# Side-chain replacements in a nanobody against peptidase M15A

The target is bacterial peptidase M15A, or one domain of it: MFGFGKLDWSDYPNFSADEFACSHCGKNKIKKELLDKLQELRTYLDFSFVISSGYRCSEHPAEIKKNTSGTHTQGIAVDILCRGDKAYKIITNAGDYGFTGIGVKQKGNDRFIHLDIASLSNGKVRPTVWSY

The starting binder is a nanobody, numbered sequentially along its chain: QVQLQESGGGLVQAGGSLRLSCAASGSDVEYFLVTWYRQAPGKQREWVATMRPGGIIYYASSVEGRFTLSRDNAKNTVYLQMNSLKPEDTAVYYCNLKTDDGNYWGQGTQVTVSS

In silico complex, binder last:
């Protein structure tokens, strides 16, 4: 019963549900497929991932002006606060772990890497890298 | 090591105001992703407001227009100004600070709003 309707967070020893909750509505609709891949990447790289964003509802200020559903709204994206060698290791290894979208913000005080697992079925052309 | 201390809670009548403070040491507050949460007895923790290190601020719909999140880099302190307080704002308020090296929580400060 729990295996289909609700995530078993004991499968993700380095993450908790509250880290992925929408900062606007408090709900968490992050997908199991994203978490599976994220946990494998985290285990391989062996340093803590500080999650700044996971699921975002359609009314989230960062999402409200979009014409199409974003990857965070679809529950298939995560932003990781990181810089320097941590950002480098995430970028250079993410593709091997099934991440298809890599967004890079490495200027100023607000530095993070966006990872997603989107494809054409999610309305996104992948693989791709972009900068903010 | 990063440490933080919350303050400014208390008892206030409905319609009143309080300013919560979250003072950080061990790292500069301008590099933190700052989030305030609150938790009322018997309820799950609720998101209140977030300020990104670059200064963009988001508010929960229940507090938007009444609460203001701000930062004083010289004092290494973040503030949550709470105006037009309602009894449903009664909760323990927690400051959460995130940066690329960690995720830090305060001990909480009680806000009680009486009618």
């Amino acid at each position: 019963m729990f295996g289909f309707g609700k995530l078993d967070w004991s499968d993700y020893p380095n993450f908790s549900a509250d880290e992925f909750a929408c900062s606007h509505c408090g709900k968490n609709k992050i997908k199991k497929e994203l978490l599976d891949k994220l946990q494998e990447l985290r285990t391989y790289l062996d340093f803590s991932f500080v999650i700044s964003s996971g699921y975002r509802c359609s009314e989230h200020p960062a999402e409200i002006k979009k014409n199409t559903s974003g990857t965070h709204t679809q529950g298939i994206a995560v932003d990781i606060l990181c810089r320097g060698d941590k950002a480098y290791k995430i970028i250079t290894n993410a593709g091997d772990y099934g991440f298809t979208g890599i967004g890079v913000k490495q200027k100023g005080n607000d530095r993070f890497i966006h990872l997603d697992i989107a494809s054409l079925s999610n309305g996104k052309v992948r693989p791709t890298v972009w900068s903010y | 090591q990063v440490q933080l201390q919350e303050s400014g809670g208390g008892l206030v009548q409905a319609g009143g105001s309080l300013r919560l403070s979250c003072a950080a040491s061990g790292s500069d507050v301008e590099y933190f992703l700052v989030t305030w949460y609150r938790q009322a007895p018997g309820k799950q923790r609720e998101w209140v407001a977030t300020m990104r290190p670059g200064g963009i601020i988001y508010y929960a719909s229940s507090v938007e227009g009444r609460f203001t999140l701000s930062r004083d880099n010289a004092k290494n302190t973040v503030y949550l100004q709470m105006n037009s307080l309602k009894p449903e704002d009664t909760a323990v308020y927690y400051c959460n600070l995130k940066t690329d090296d960690g995720n830090y929580w305060g001990q909480g400060t009680q806000v009680t709003v009486s009618s």

Every structure and outcome here is a computed prediction, not a measurement.

## Leu33 to Met, Lys98 to Arg and Asn103 to Gln

Binder Leu33, in CDR1, rests on target Ser52. In CDR3, Lys98 lies against target Val50 and hydrogen-bonds to the Ile51 backbone, while Asn103 has no steady partner.

Compared with the start, these replacements produce tighter predicted binding, and the mutant becomes the working design. Met33 and Arg98 keep the old contacts, Gln103 hydrogen-bonds to target Glu19, and binder Tyr58 now meets target Ser23. Glutamine's extra reach plausibly helps, though the replacements cannot be credited separately.

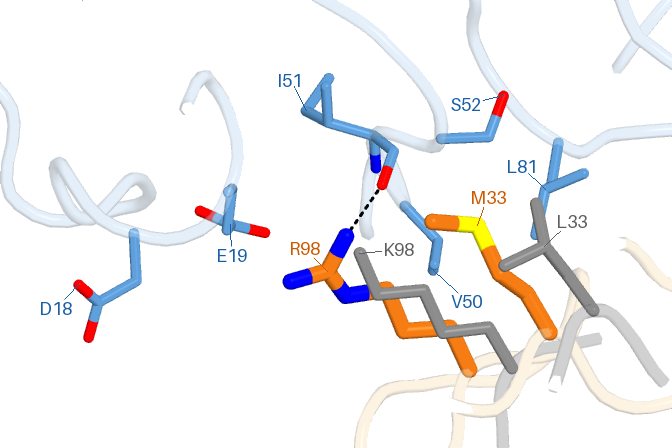
Lys98 to Arg and Leu33 to Met near target Val50, Ile51 and Ser52, with old side chains gray, new ones orange and target residues blue. Each close-up shows one of several predicted models, with close polar atoms joined by dashes; the discussion ignores those that don't recur across predictions.

## Ile56 to Thr and Arg98 to Lys

Binder Ile56, in CDR2, makes no lasting contact, while Arg98 holds target Val50 and Ile51.

As a result of these replacements, predicted affinity decreases, and the working design stands. Thr56 stays clear of the target and Lys98 keeps arginine's partners, so the contacts do not explain the loss.

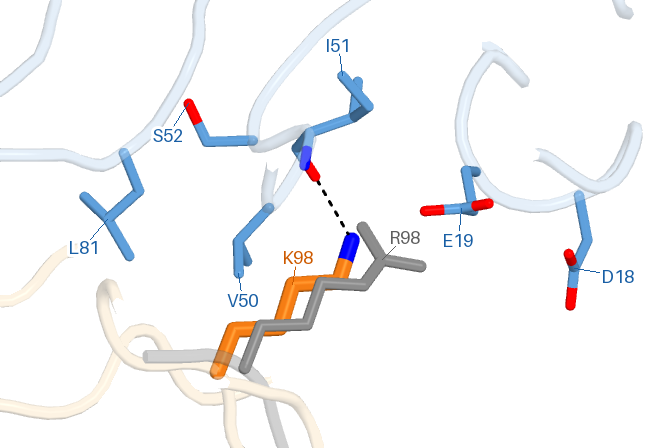
Arg98 to Lys beside target Val50 and Ile51.

## Met33 to Gln and Arg52 to Thr

Binder Met33 sits on target Ser52. Binder Arg52, in CDR2, hydrogen-bonds to that serine's backbone and side chain and forms a salt bridge with target Asp110.

Under these replacements, modelled affinity goes down sharply, and both are dropped. No reliable complex is predicted. Threonine is short and uncharged, so a lost arginine network is a likely cause, though the more polar Gln33 may contribute.

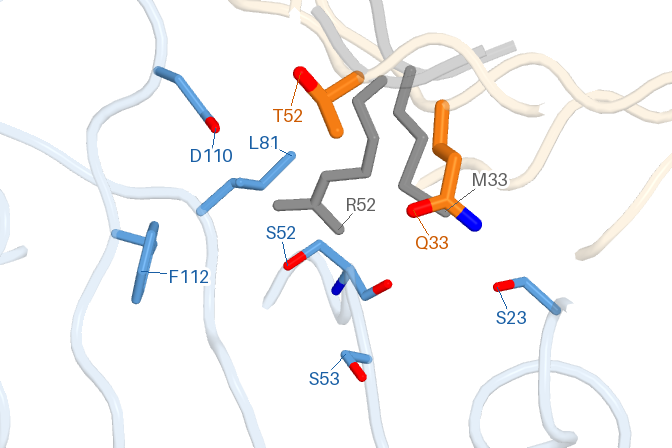
Arg52 to Thr and Met33 to Gln near target Ser52 and Asp110.

## Gly54 to Lys and Tyr59 to Arg

In the binder's CDR2, Gly54 grazes target Asp110 and Tyr59 grazes target His24.

Compared with the working design, this pair produces far looser predicted binding and is discarded. The binder's placement becomes uncertain. Glycine allows backbone turns that other residues resist, so Lys54 may distort the loop, but Arg59 could also be responsible.

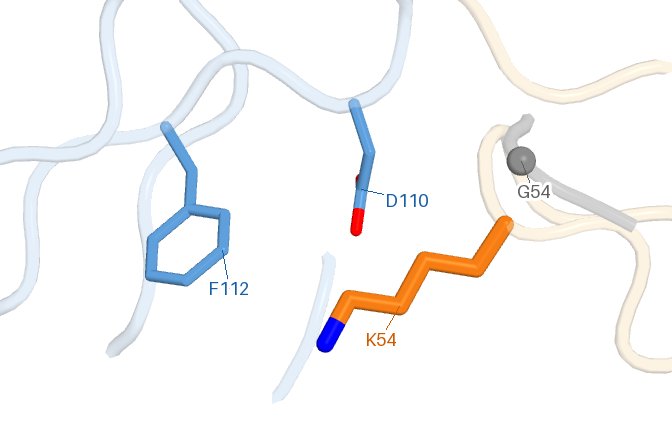
Gly54 to Lys near target Asp110 and Phe112.

## Met33 to Tyr and Arg98 to Trp

Binder Met33 and Arg98 cover consecutive target residues, Val50, Ile51 and Ser52.

With these replacements, computed affinity decreases greatly, and neither is kept. The mutant has no dependable bound arrangement. Rigid aromatic rings may fit poorly where flexible chains lay along the target.

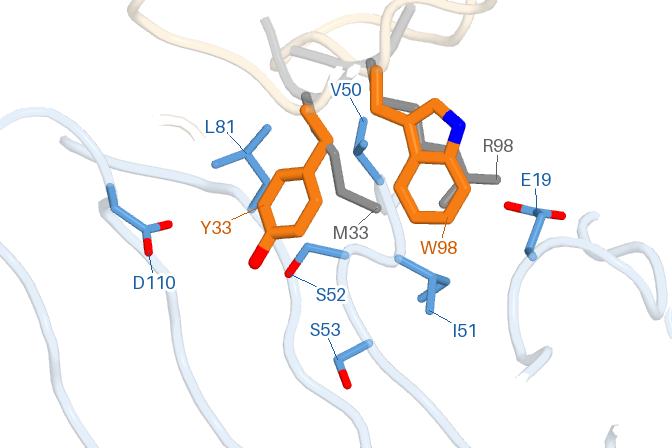
Arg98 to Trp and Met33 to Tyr near target Val50, Ile51 and Ser52.

## Glu30 to Met and Arg52 to Asn

Binder Glu30, in CDR1, only brushes target Asn109, whereas Arg52 links target Ser52 and Asp110.

Under this pair, predicted affinity goes far down, and the working design is unchanged. The complex cannot be modelled with confidence. Asparagine can hydrogen-bond but lacks arginine's length and charge. Both mutants lacking Arg52 fare badly, which suggests an anchoring role, although each carries another replacement.

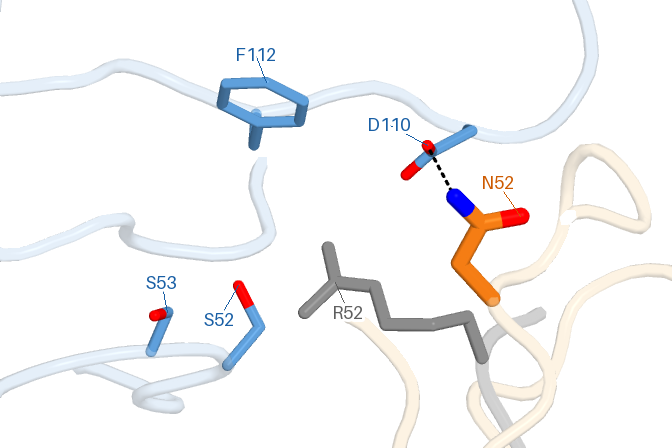
Arg52 to Asn near target Ser52 and Asp110.

## Thr99 to Phe and Asp100 to Phe

In the binder's CDR3, Thr99 skims target Val50 and Leu81. Asp100 lies against target Cys82 and Arg83, with a salt bridge to Arg83 and a backbone hydrogen bond to Lys86.

These replacements produce tighter predicted binding than the working design, and both are carried forward. Phe99 remains marginal. Phe100 gives up the polar bonds but nestles against target Leu81, Cys82, Arg83 and Arg111. Arginines offer flat, partly nonpolar surfaces to a ring, and this packing probably outweighs the salt bridge.

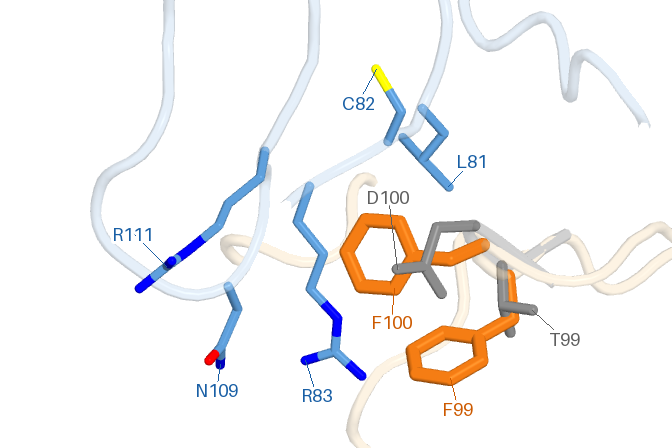
Asp100 to Phe and Thr99 to Phe near target Leu81, Cys82, Arg83 and Arg111.

## Pro53 to Lys and Arg98 to Lys

Binder Pro53, in CDR2, rests against target Asn109 and Asp110, and Arg98 against Val50 and Ile51.

As a result of these replacements, predicted affinity decreases steeply, and they are set aside. No credible complex emerges. An earlier mutant with Lys98 still docked, so suspicion falls more on Lys53, whose charge may be hard to accommodate here.

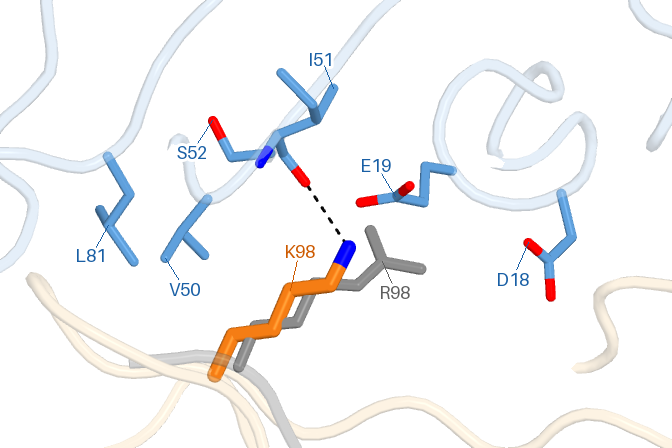
Arg98 to Lys alongside target Val50, Ile51 and Ser52.

## Tyr31 to His and Phe99 to Trp

Binder Tyr31, in CDR1, leans on target Asn109, and Phe99 lightly touches target Val50, Leu81 and Arg83.

Under these replacements, modelled affinity holds about steady, and the working design stays. His31 only grazes Asn109, Trp99 remains peripheral, and binder Asp101 gains a salt bridge with target Lys86. Small gains and losses may cancel.

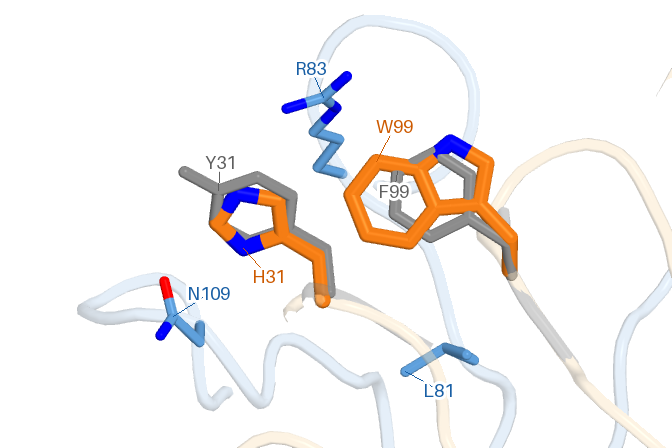
Phe99 to Trp and Tyr31 to His near target Leu81, Arg83 and Asn109.

## Pro53 to Leu and Phe99 to Asn

Binder Pro53 contacts target Asn109 and Asp110, while Phe99 sits at the edge of the interface.

Relative to the working design, the pair produces tighter computed binding, and both replacements are adopted. Leu53 keeps proline's partners and also reaches target Leu81. Asn99 is still marginal, and binder Tyr31 loses its packing on Asn109. The new leucine-to-leucine hydrophobic contact is the likeliest source of the gain.

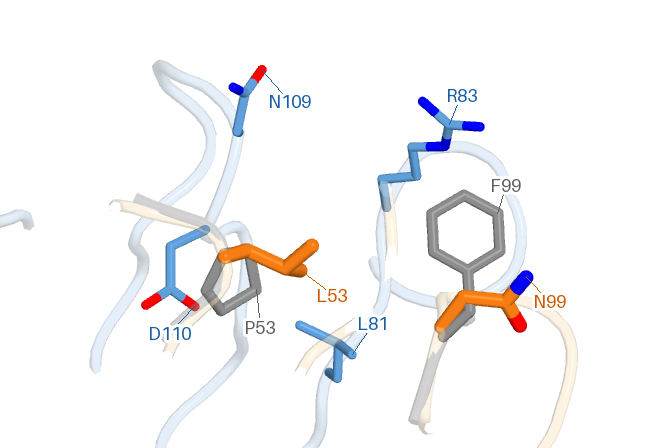
Pro53 to Leu and Phe99 to Asn near target Leu81, Asn109 and Asp110.

## Val34 to Ile and Asp101 to Ser

Binder Val34, in CDR1, has no steady target contact. Asp101, in CDR3, just reaches target Val50 and Lys86.

As a result of these replacements, predicted affinity decreases, so neither is retained. Neither new residue engages the target, though binder Arg45 now packs against target Asp18. Removing a negative charge near Lys86 may cost some attraction, or Ile34 may disturb the binder's own packing.

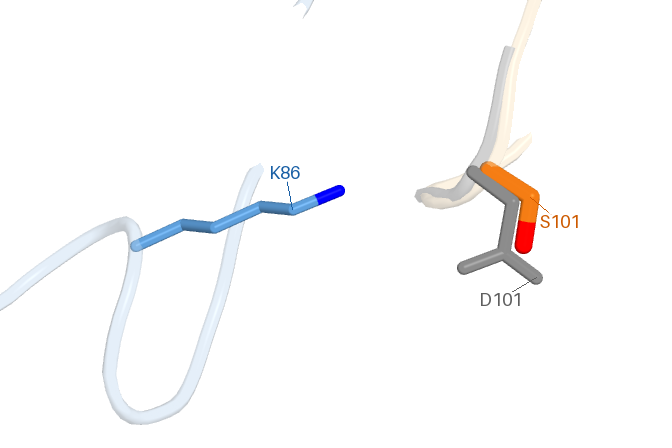
Asp101 to Ser near target Lys86.

## Phe32 to Ser and Tyr59 to Ile

Binder Phe32, in CDR1, has no regular target partner, and Tyr59 brushes target His24.

Under this pair, predicted affinity goes up, and the mutant becomes the working design. Ser32 and Ile59 engage the target no more than their predecessors. However, binder Tyr31 regains target Asn109, and binder Ser61, in the framework, forms a backbone-to-backbone hydrogen bond with target His24. The benefit seems indirect, perhaps from a shift in how the loops sit.

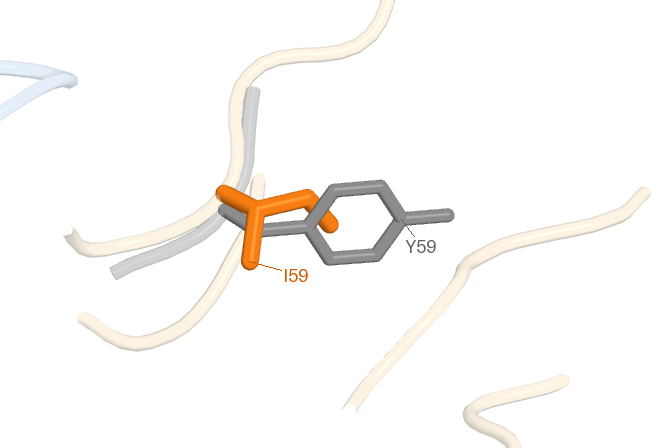
Tyr59 to Ile, with no target residue close enough to be drawn.

## Tyr58 to Asn and Phe100 to Tyr

Binder Tyr58, in CDR2, spans target Ser23, His60 and Pro61. Phe100 lies among target Leu81, Cys82, Arg83 and Arg111.

These replacements produce roughly equivalent predicted binding, and the working design is kept. Asn58 retains only Ser23. Tyr100 preserves the ring's packing, hydrogen-bonds to the target backbone at Asn109 and Arg111, and bonds through its own backbone to Lys86. These bonds may offset the lost packing.

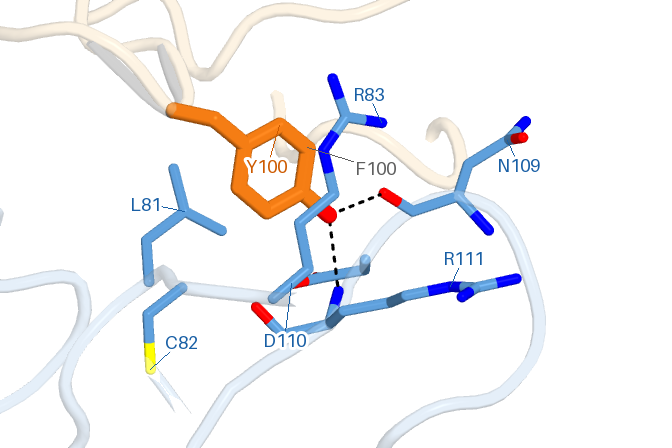
Phe100 to Tyr among target Leu81, Arg83, Asn109 and Arg111.

## Leu53 to Phe and Tyr58 to His

Binder Leu53 touches target Leu81, Asn109 and Asp110, while Tyr58 covers Ser23, His60 and Pro61.

With these replacements, modelled affinity decreases markedly, and both are rejected. Phe53 loses Asn109, and His58 loses His60 and Pro61. The Asn58 mutant shed those same histidine and proline contacts without a net loss, so Phe53 may be too bulky, although Tyr100 is not here to compensate.

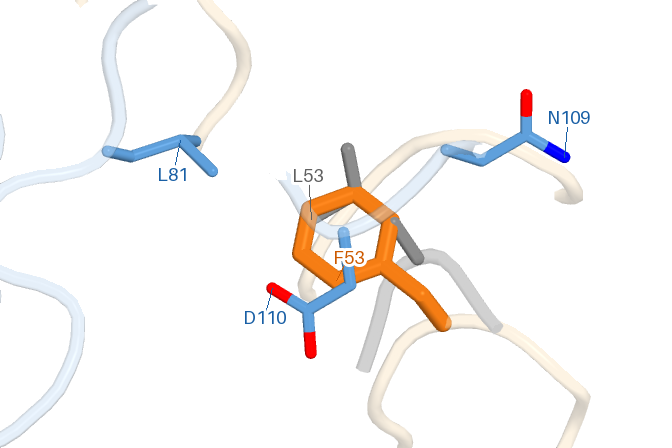
Leu53 to Phe near target Leu81, Asn109 and Asp110.

## Phe100 to Tyr and Gln103 to Asp

Binder Phe100 fills the patch around target Arg83 and Arg111. Gln103 lies against target Glu19 and hydrogen-bonds to it.

Under these replacements, computed affinity goes down, and the working design remains. Tyr100 again bonds to the target backbone at Asn109 and Arg111, but Asp103 puts a negative charge beside Glu19. Repulsion in place of a hydrogen bond probably explains the loss.

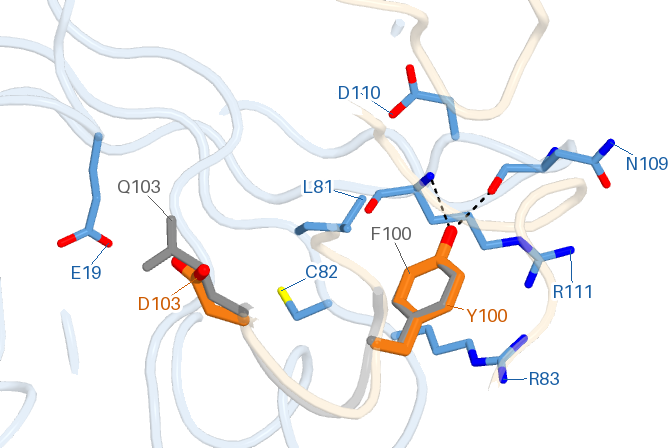
Phe100 to Tyr and Gln103 to Asp, with target Arg83, Arg111 and Glu19.

## Tyr58 to Lys and Phe100 to Tyr

Binder Tyr58 rests on target Ser23, His60 and Pro61, and Phe100 on Leu81, Cys82, Arg83 and Arg111.

Compared with the working design, this pair produces looser predicted binding and is not adopted. Tyr100 makes the same bonds as in the Asn58 mutant, and Lys58 likewise keeps only Ser23. Those mutants differ only at position 58, so lysine appears less suitable than asparagine, for reasons the contacts do not reveal.

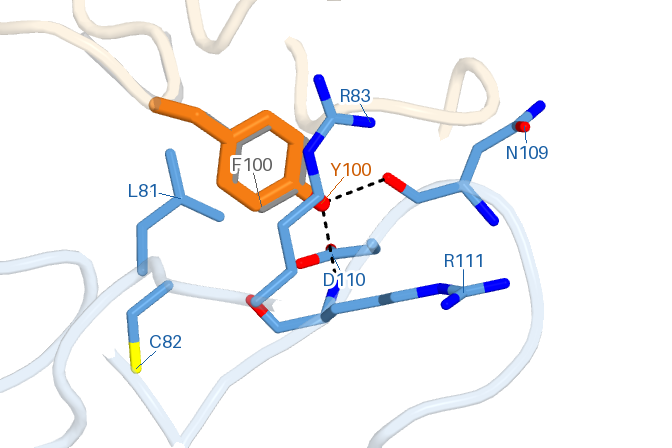
Phe100 to Tyr beside target Cys82, Arg83, Asn109 and Arg111.

## The final design and what the target favors

The best design overall is the working design reached with Phe32 to Ser and Tyr59 to Ile: QVQLQESGGGLVQAGGSLRLSCAASGSDVEYSMVTWYRQAPGKQREWVATMRLGGIIYIASSVEGRFTLSRDNAKNTVYLQMNSLKPEDTAVYYCNLRNFDGQYWGQGTQVTVSS

It also carries Met33, Leu53, Arg98, Asn99, Phe100 and Gln103. Its interface is modelled confidently, and it is predicted to bind far more tightly than the start.

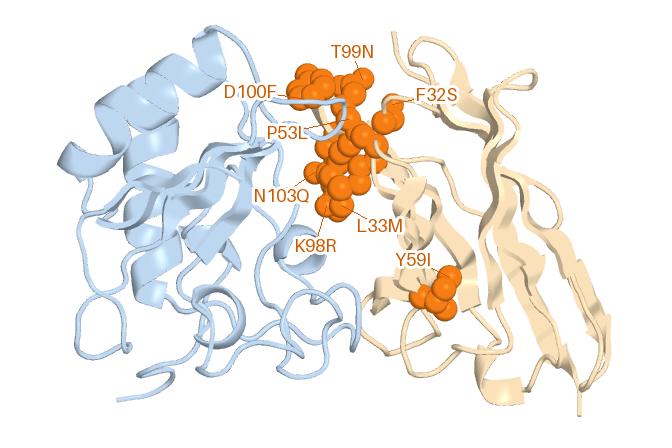
The final complex, target pale blue and binder pale orange, with side chains that differ from the start as orange spheres.

Since replacements always came in groups, advice on single positions is inference. The predictions favor binder Arg52 bridging target Ser52 and Asp110, with flexible Met33 and Arg98 along target Val50 to Ser52. They favor a medium aliphatic side chain at binder position 53 to reach target Leu81, an aromatic ring at 100 against target Arg83 and Arg111, and a neutral hydrogen-bond donor at 103 for Glu19. Binder Tyr58 covers target His60 and Pro61, while the framework supplies Tyr37 and Arg45 at target Asp18, and Trp47 and Ser61 around target His24. Binder position 99 tolerates varied side chains.

The predictions discourage shortening binder Arg52, placing large rings together at 33 and 98, and putting lysine or phenylalanine at 53 or lysine at 58. They also favor keeping binder Gly54 and Asp101, and keeping negative charge away from target Glu19.